The binder covered a mostly helical surface of cytochrome c, where leucine, isoleucine, valine and proline side chains sit among acidic and basic residues. The binder was a nanobody, numbered here sequentially along its chain rather than by an antibody scheme. All structures and outcomes below are computed predictions, and none was checked by experiment.

Target sequence: MTNRRLGALAALLSLAPLPLLAAEPSRSETWMTYCAVCHGDDGKAQTEKGKEKGARDLTNRKWQDSVDDPRLLKSITKGRDKMPAFGKKLTAEEIQALVEEVRAIGGKKGS

Starting nanobody: DVQLQASGGGSVQAGGSLRLSCVASQNIVSKAIMGWYRQVPGSQRERVALIGDDIINYAGSVEGRFTISRDNAKNSIYLQMNNLKPEDSAVYYCRAFVGRVYWGQGTQVTVSS

In silico complex, binder last:
Amino acid sequence: MTNRRLGALAALLSLAPLPLLAAEPSRSETWMTYCAVCHGDDGKAQTEKGKEKGARDLTNRKWQDSVDDPRLLKSITKGRDKMPAFGKKLTAEEIQALVEEVRAIGGKKGS
Amino acid sequence: DVQLQASGGGSVQAGGSLRLSCVASQNIVSKAIMGWYRQVPGSQRERVALIGDDIINYAGSVEGRFTISRDNAKNSIYLQMNNLKPEDSAVYYCRAFVGRVYWGQGTQVTVSS
Repeated sequence: MTNRRLGALAALLSLAPLPLLAAEPSRSETWMTYCAVCHGDDGKAQTEKGKEKGARDLTNRKWQDSVDDPRLLKSITKGRDKMPAFGKKLTAEEIQALVEEVRAIGGKKGS
Repeated sequence: DVQLQASGGGSVQAGGSLRLSCVASQNIVSKAIMGWYRQVPGSQRERVALIGDDIINYAGSVEGRFTISRDNAKNSIYLQMNNLKPEDSAVYYCRAFVGRVYWGQGTQVTVSS
């Protein structure tokens, strides 16, 4: 009895379309107006001004986990280091939405 | 998961006061942006007040009459509502933002003239 059944084609390995969807950030008008110049439309802070001012890469998971949401609210409202204060330029609703947008940029924590 | 339980609603005459309470099921109040929102049927839910760190904001229509406060030891926030007006009649919701949004169930406030 001959067991000469050779393996089937393993051509089914590349079925991971996931990376394409994760690369499409959606940014608010408030973000594009006030934040993107330093943080970029993707939050990575790779802009010329962001590098000059030392802007935070908001996509960094370790940083996202190290800061709580009230700190983000305070930093946007009152400023922090070289980041200007927005408390007089933006409404409370707009600033709250930016905090939520910062978290969306970093991805949501799992349950 | 975070659960928020609001209480303290009721019916009052104009000029009266109510105090709303919201307790969180987990120890998150010190780490969250906490807030009170309200909704009249047919309208969008609107912010009444929020608190996070030392930042406190009020809607203009309630400033000077309503006070948000926090008790981290009881894992709770409160809304003291003074000098109530018929326009304040709504369902009031507690909200927490701690990584994502969590809503409590509403509590009805009805102010009669």

At the start, binder Ile33, Ile55 and Phe97 lay against the helices. Salt bridges joined binder Arg47 to target Glu93, binder Asp54 to target Lys74 and Lys78, and binder Arg95 to target Glu100. Each variant was made from the working design, meaning the best nanobody so far, and compared with it.

### Asn57 to Tyr

The Asn57 to Tyr variant, in CDR2, was predicted to be a worse binder than the starting design. Tyrosine kept the contact with target Ala92 and added a hydrogen bond to target Thr77, while binder Asp53 gained a salt bridge to target Lys74. These gains did not explain the decline, and Asn57 stayed.

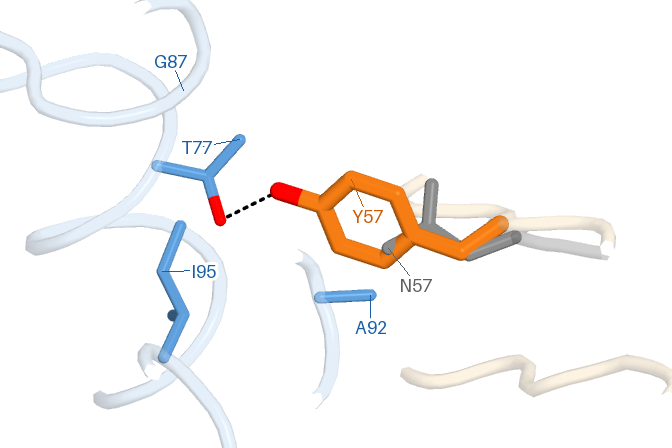
Asn57 to Tyr beside target Thr77 and Ala92, with the old side chain gray, the new one orange and target residues blue. In every panel, a dashed line is a polar contact in that particular model; the discussion ignores those that don't recur across predictions.

### Ala32 to Ser

Changing Ala32 to Ser in CDR1 made the nanobody a more potent binder in the model. Both side chains only grazed target Pro70, but binder Asp53 now leaned on target Lys74 and formed a salt bridge with it. The benefit may have been indirect, through a small adjustment of the loops. Ser32 entered the working design.

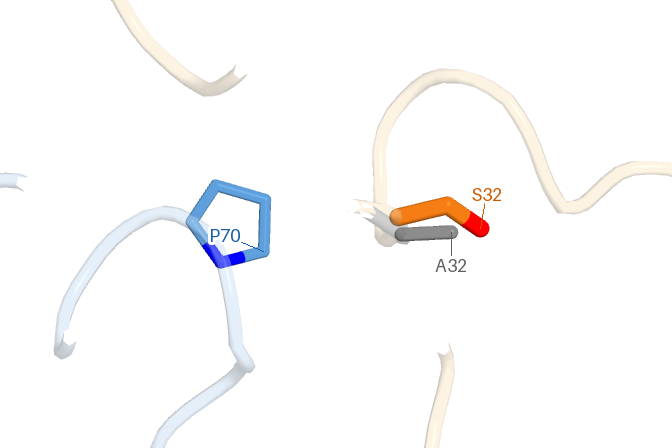
Ala32 to Ser next to target Pro70.

### Ser32 to Arg and Ile55 to Val

With Ser32 to Arg and Ile55 to Val together, predicted binding worsened sharply. No reliable bound arrangement emerged. Arginine may have crowded target Pro70, and valine may have thinned the CDR2 contact with target Leu73, Lys74, Thr77 and Lys78, but the effects could not be separated. Neither was kept.

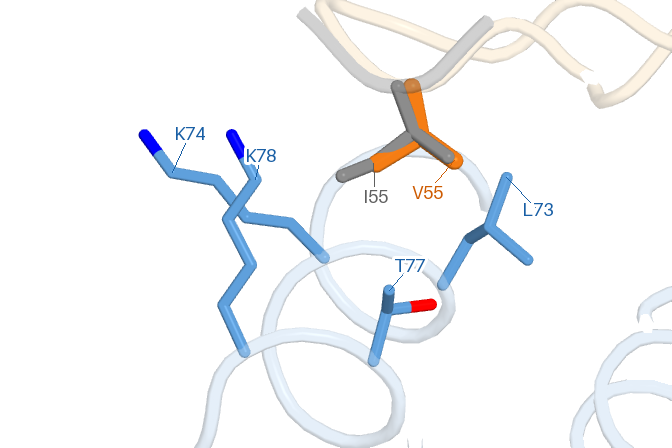
Ile55 to Val with target Leu73, Lys74, Thr77 and Lys78.

### Leu50 to Ala and Phe97 to Leu

Once Leu50 to Ala and Phe97 to Leu were in the sequence, expected affinity was far lower. Leu50 in CDR2 had skimmed target Leu73, Ala92 and Gln96, while Phe97 in CDR3 had covered target Asp69, Val99, Glu100 and Arg103. Both changes removed nonpolar bulk, and the complex could no longer be modelled with confidence. Both were dropped.

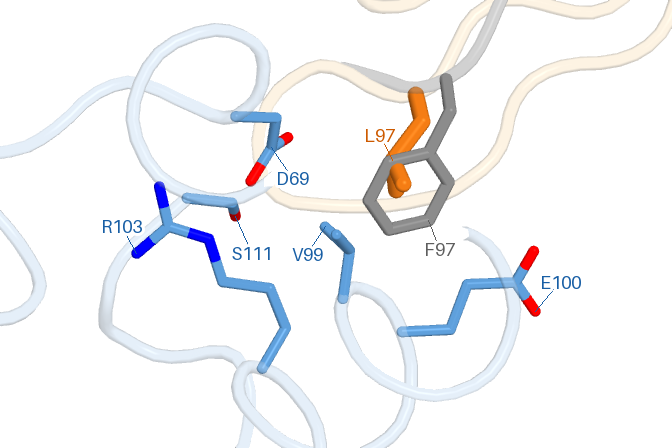
Phe97 to Leu with target Asp69, Val99, Glu100 and Arg103.

### Phe97 to Ser

The Phe97 to Ser variant was a better predicted binder than the working design. Serine traded the ring's broad contact for a hydrogen bond to target Asp69. Nearby, the backbone of binder Val98 also bonded to that aspartate, and binder Val101 met target Glu100, although binder Asp53 and Asp54 lost some packing. A small hydrogen bond donor probably suited this acidic spot better than a nonpolar ring. Ser97 was carried forward.

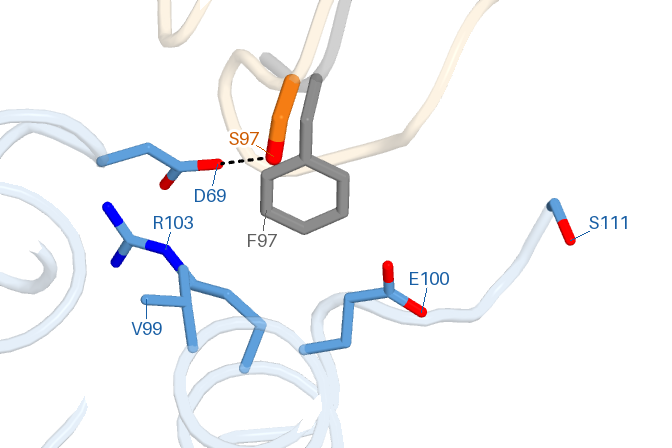
Phe97 to Ser among target Asp69, Val99, Glu100 and Arg103.

### Val98 to Lys

Changing Val98 to Lys in CDR3 left modelled binding about as strong as before. The backbone hydrogen bond to target Asp69 gave way to a glancing contact. A positive charge near the aspartate may have compensated, or the bond may have contributed little. Val98 remained.

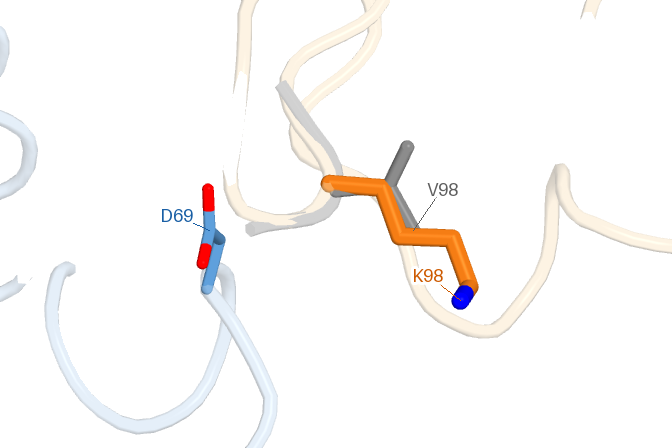
Val98 to Lys beside target Asp69.

### Ser32 to Ala and Asn57 to Tyr

For Ser32 to Ala combined with Asn57 to Tyr, the computed verdict was weaker binding. Tyrosine again bonded to target Thr77 and alanine still brushed target Pro70, but binder Arg95 lost its hydrogen bond to target Gln96. The result agreed with the earlier single changes, which had favored Ser32 and Asn57, and both stayed.

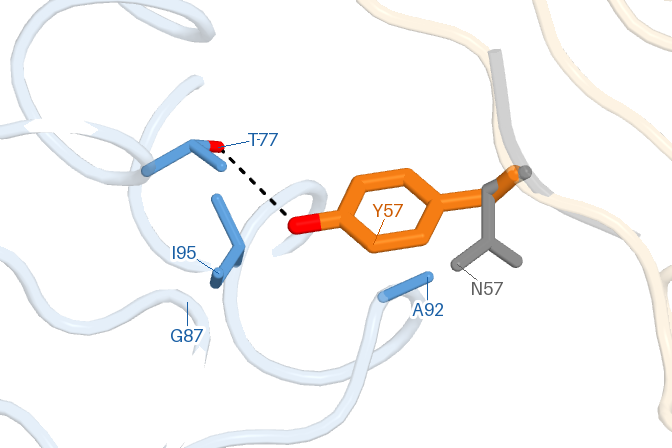
Asn57 to Tyr near target Thr77, Ala92 and Ile95.

### Gly52 to Arg

With Gly52 changed to Arg in CDR2, predicted affinity was much lower. Glycine had sat just within reach of target Pro70 and Leu73, and the variant had no convincing placement on the target. There was probably too little room for a long, charged side chain, and the change was discarded.

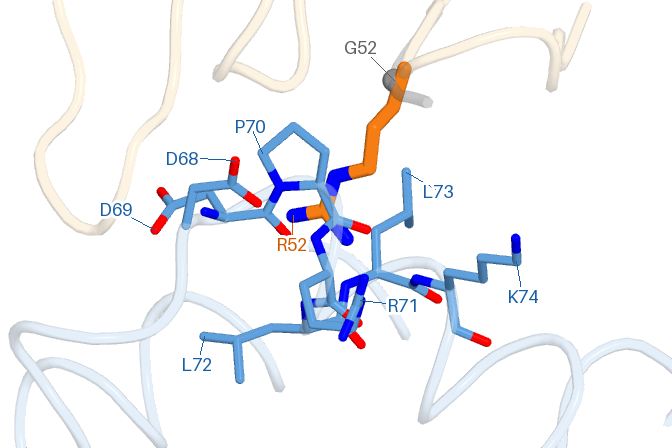
Gly52 to Arg, laid onto the earlier design's pose, with target Pro70, Leu73 and their neighbors.

### Asp53 to Phe and Arg95 to His

The variant carrying Asp53 to Phe and Arg95 to His was a poorer binder in the prediction. In CDR2, phenylalanine exchanged the salt bridge with target Lys74 for contact with target Pro70 and Arg71. In CDR3, the shorter, mostly neutral histidine lost arginine's salt bridge to target Glu100 and hydrogen bond to target Gln96. That glutamine also lost its bond to binder Tyr37 but gained one to binder Ser97. The missing charge pairs were a plausible cost, though neither change was isolated. Neither was retained.

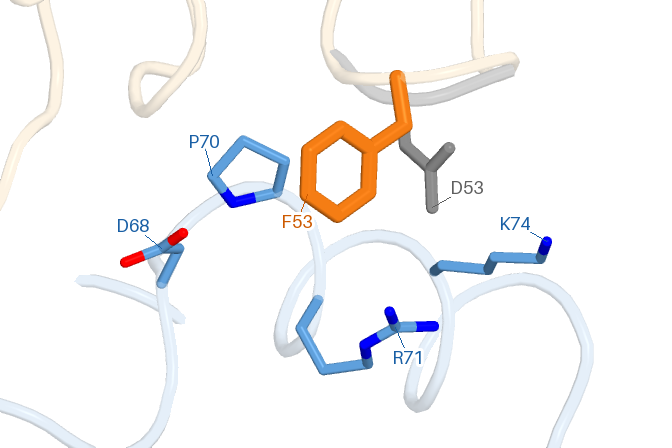
Asp53 to Phe with target Pro70, Arg71 and Lys74.

### Gly99 to Pro

Changing Gly99 to Pro in CDR3 rendered the nanobody far less potent in modelled binding. Glycine's backbone had bonded to target Asp69, whereas proline, which has no amide hydrogen to donate, rested on target Arg103. Binder Val98 also lost its bond to the aspartate, and binder Val101 left target Glu100, suggesting a wider disturbance of the loop. Gly99 stayed.

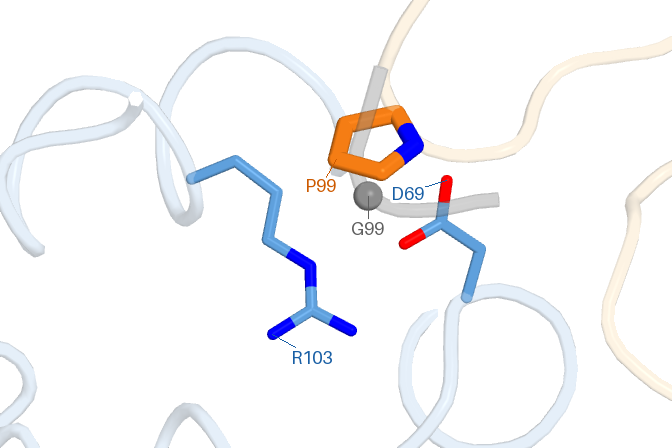
Gly99 to Pro with target Asp69 and Arg103.

### Ser32 to Phe

The prediction for Ser32 to Phe was greatly weakened binding. Serine had made only slight contact with target Pro70, yet phenylalanine left no trustworthy complex. A light contact apparently did not mean there was space to fill. The change was set aside.

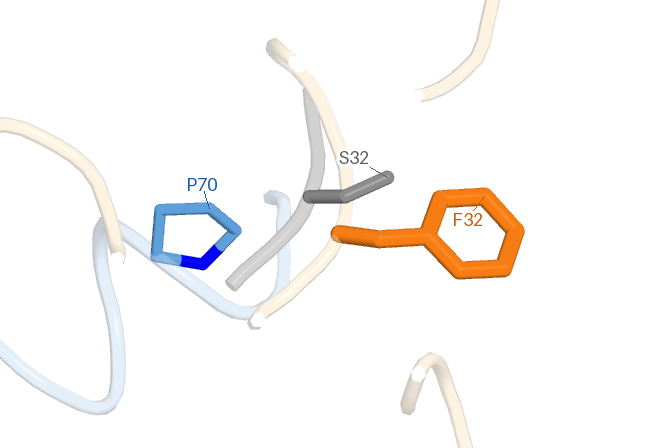
Ser32 to Phe beside target Pro70.

### Ile33 to Val and Val98 to His

After Ile33 to Val and Val98 to His went in, expected affinity was essentially unchanged. In CDR1, valine still met target Asp69, Pro70 and Leu73 but no longer reached target Val99. Histidine preserved the bond to target Asp69, as a backbone interaction can when the side chain changes. The working design stayed as it was.

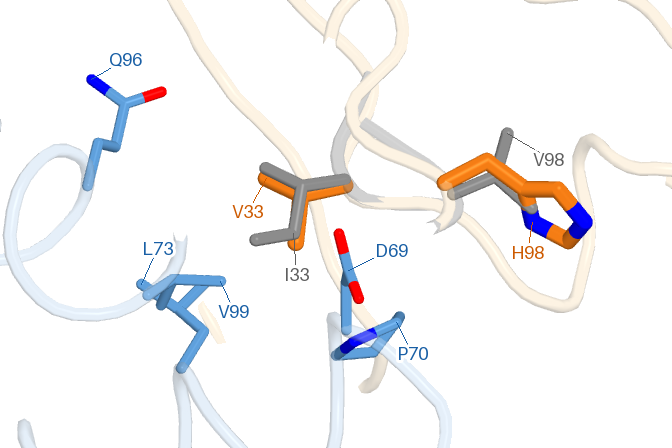
Ile33 to Val and Val98 to His with target Asp69, Pro70, Leu73 and Val99.

### Leu50 to Trp and Asp53 to Trp

The variant with Leu50 to Trp and Asp53 to Trp was predicted to bind better than the working design. Leu50 had rested on target Gln96, while Trp50 also spread over target Leu73, Ala92 and Ile95. Trp53 gave up the salt bridge to target Lys74 and lay against target Pro70 and Arg71. Elsewhere, binder Lys31 reached target Asp68, while binder Asp54 lost its salt bridge to target Lys78.

Burying more nonpolar surface under the broad indole rings probably outweighed the lost charge pairs, though neither ring could be credited alone. Both joined the working design.

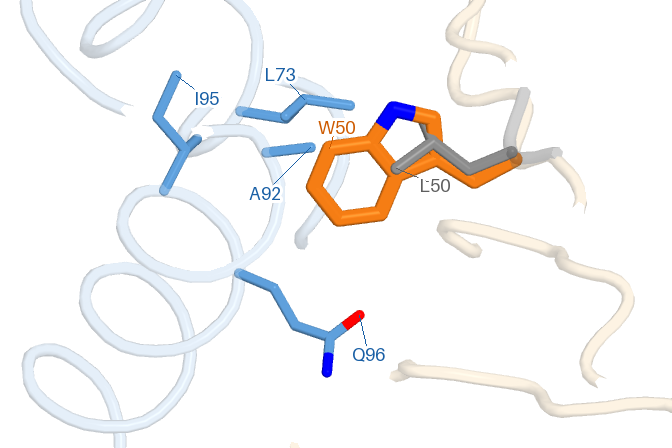
Leu50 to Trp with target Leu73, Ala92, Ile95 and Gln96.

### Gly52 to Lys

Changing Gly52 to Lys made predicted binding much weaker. Where glycine had lightly touched target Pro70 and Leu73, lysine pressed on the leucine, and the nanobody sat differently on the target. As with arginine, the original arrangement seemed unable to hold a long side chain. Gly52 was retained.

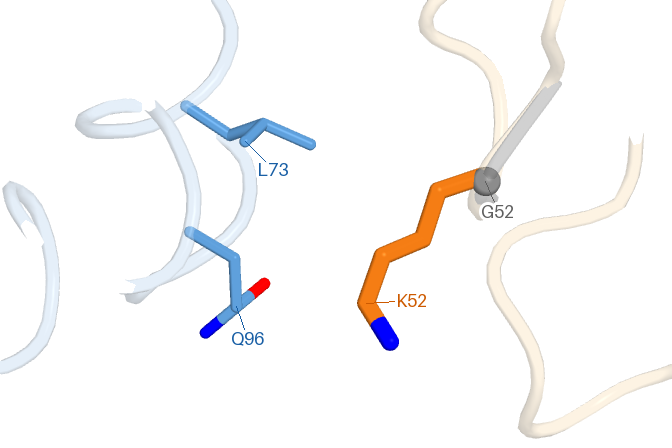
Gly52 to Lys, with the old binder laid onto the new pose, near target Leu73 and Gln96.

### Ser97 to Leu

With Ser97 to Leu, computed binding worsened greatly. Leucine contacted target Val99 and Glu100 but could not replace serine's hydrogen bond to target Asp69, and binder Val101 lost its hold on target Glu100. Nonpolar contact again seemed a poor substitute for that bond, so Ser97 stayed.

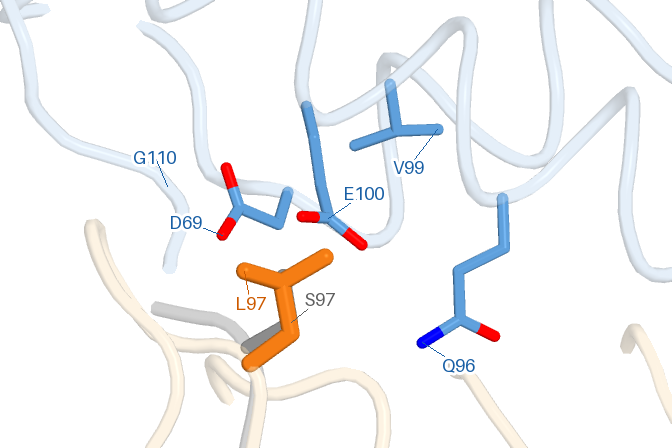
Ser97 to Leu with target Asp69, Val99 and Glu100.

### Ser32 to Thr and Trp53 to Tyr

Once Ser32 to Thr and Trp53 to Tyr were introduced, modelled affinity fell steeply. Threonine still grazed target Pro70. Tyrosine kept tryptophan's partners, reached target Lys74 and hydrogen bonded to target Asp68, while binder Asp54 lost its salt bridge to that lysine. The lost bridge or threonine's extra methyl group may have mattered, but the contacts did not settle it. Both changes were dropped.

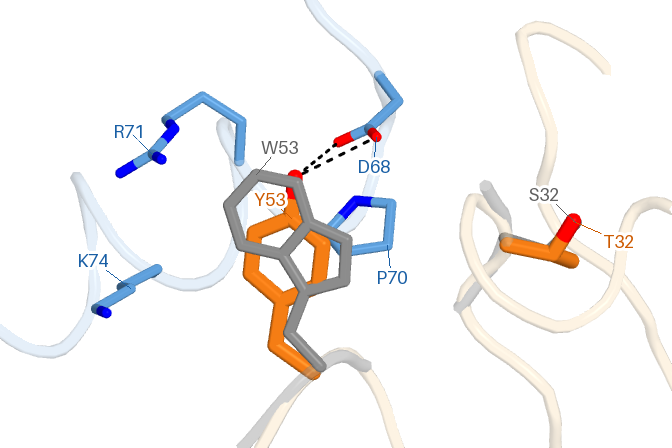
Trp53 to Tyr and Ser32 to Thr with target Asp68, Pro70, Arg71 and Lys74.

### Ser97 to Tyr

The Ser97 to Tyr variant was predicted to be a far worse binder. It gave no dependable complex and was not kept. Tyrosine's hydroxyl lies much farther from the backbone than serine's and probably could not make the same bond to target Asp69. Bulk alone was an incomplete explanation, since earlier designs had accommodated phenylalanine.

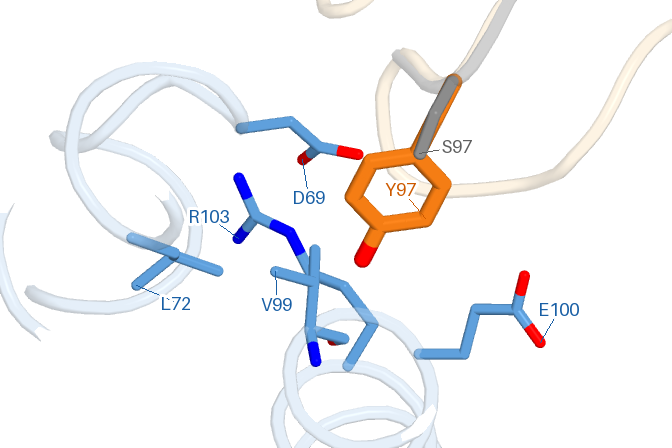
Ser97 to Tyr, laid onto the earlier design's pose, with target Asp69, Leu72, Val99 and Arg103.

### Ser32 to Asn

Changing Ser32 to Asn left the nanobody a much less potent binder in the model. With asparagine replacing the serine beside target Pro70, the binding mode became uncertain. Even a modestly larger polar residue was poorly tolerated, which pointed to a size limit. Ser32 remained.

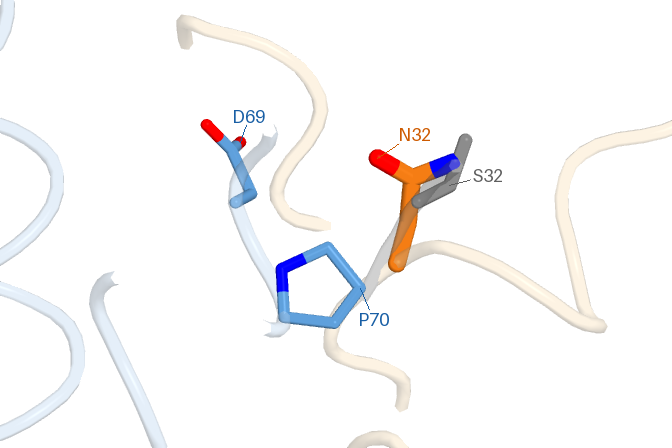
Ser32 to Asn near target Asp69 and Pro70.

### Gly99 to Glu

For Gly99 to Glu, the computed verdict was a large loss of binding. The nanobody could not be placed reliably. Glutamate may have been repelled by target Asp69, which glycine's backbone had bonded to, or the loop may have needed glycine's conformational freedom, which would also fit the proline result. The change was discarded.

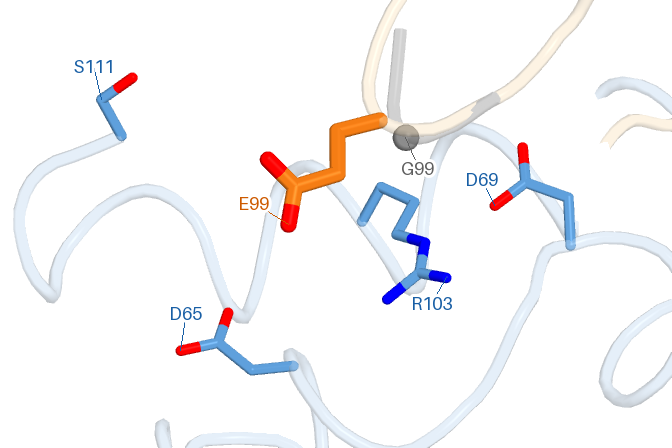
Gly99 to Glu, laid onto the earlier design's pose, with target Asp65, Asp69 and Arg103.

### The final design and what the target favors

The best design carried Ala32 to Ser, Leu50 to Trp, Asp53 to Trp and Phe97 to Ser. It was predicted to bind far better than the start, with a confidently modelled interface.

Final nanobody: DVQLQASGGGSVQAGGSLRLSCVASQNIVSKSIMGWYRQVPGSQRERVAWIGWDIINYAGSVEGRFTISRDNAKNSIYLQMNNLKPEDSAVYYCRASVGRVYWGQGTQVTVSS

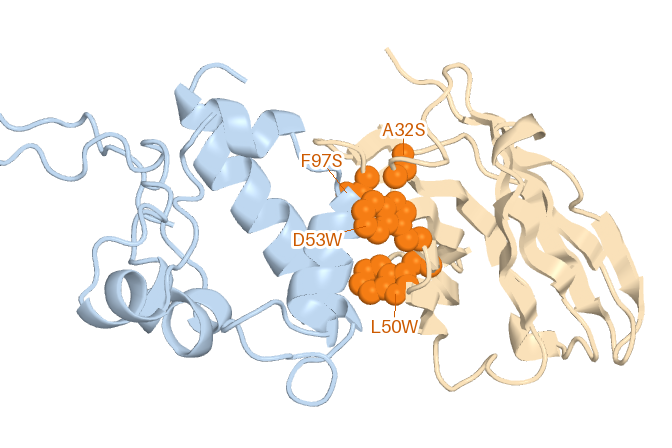
The final complex, with the target pale blue, the binder pale orange and side chains that differ from the start as orange spheres.

The predictions favored nonpolar cover over target Pro70, Leu73, Ala92 and Ile95, supplied by binder Ile33, Ile55 and the jointly introduced Trp50 and Trp53. Around that patch they retained complementary polar partners: binder Arg47 for target Glu93, binder Asp54 for target Lys74, binder Arg95 for target Glu100 and binder Tyr37 for target Gln96. At target Asp69 they favored hydrogen bonds from binder Ser97 and the adjoining CDR3 backbone, with the side chain at binder position 98 fairly free to vary.

On the binder, the predictions argued for keeping glycine at 52 and 99, and against anything larger than serine at 32, tyrosine at 57, and leucine or aromatic rings at 97. Added contacts alone were a poor guide, since several variants gained them while losing predicted affinity.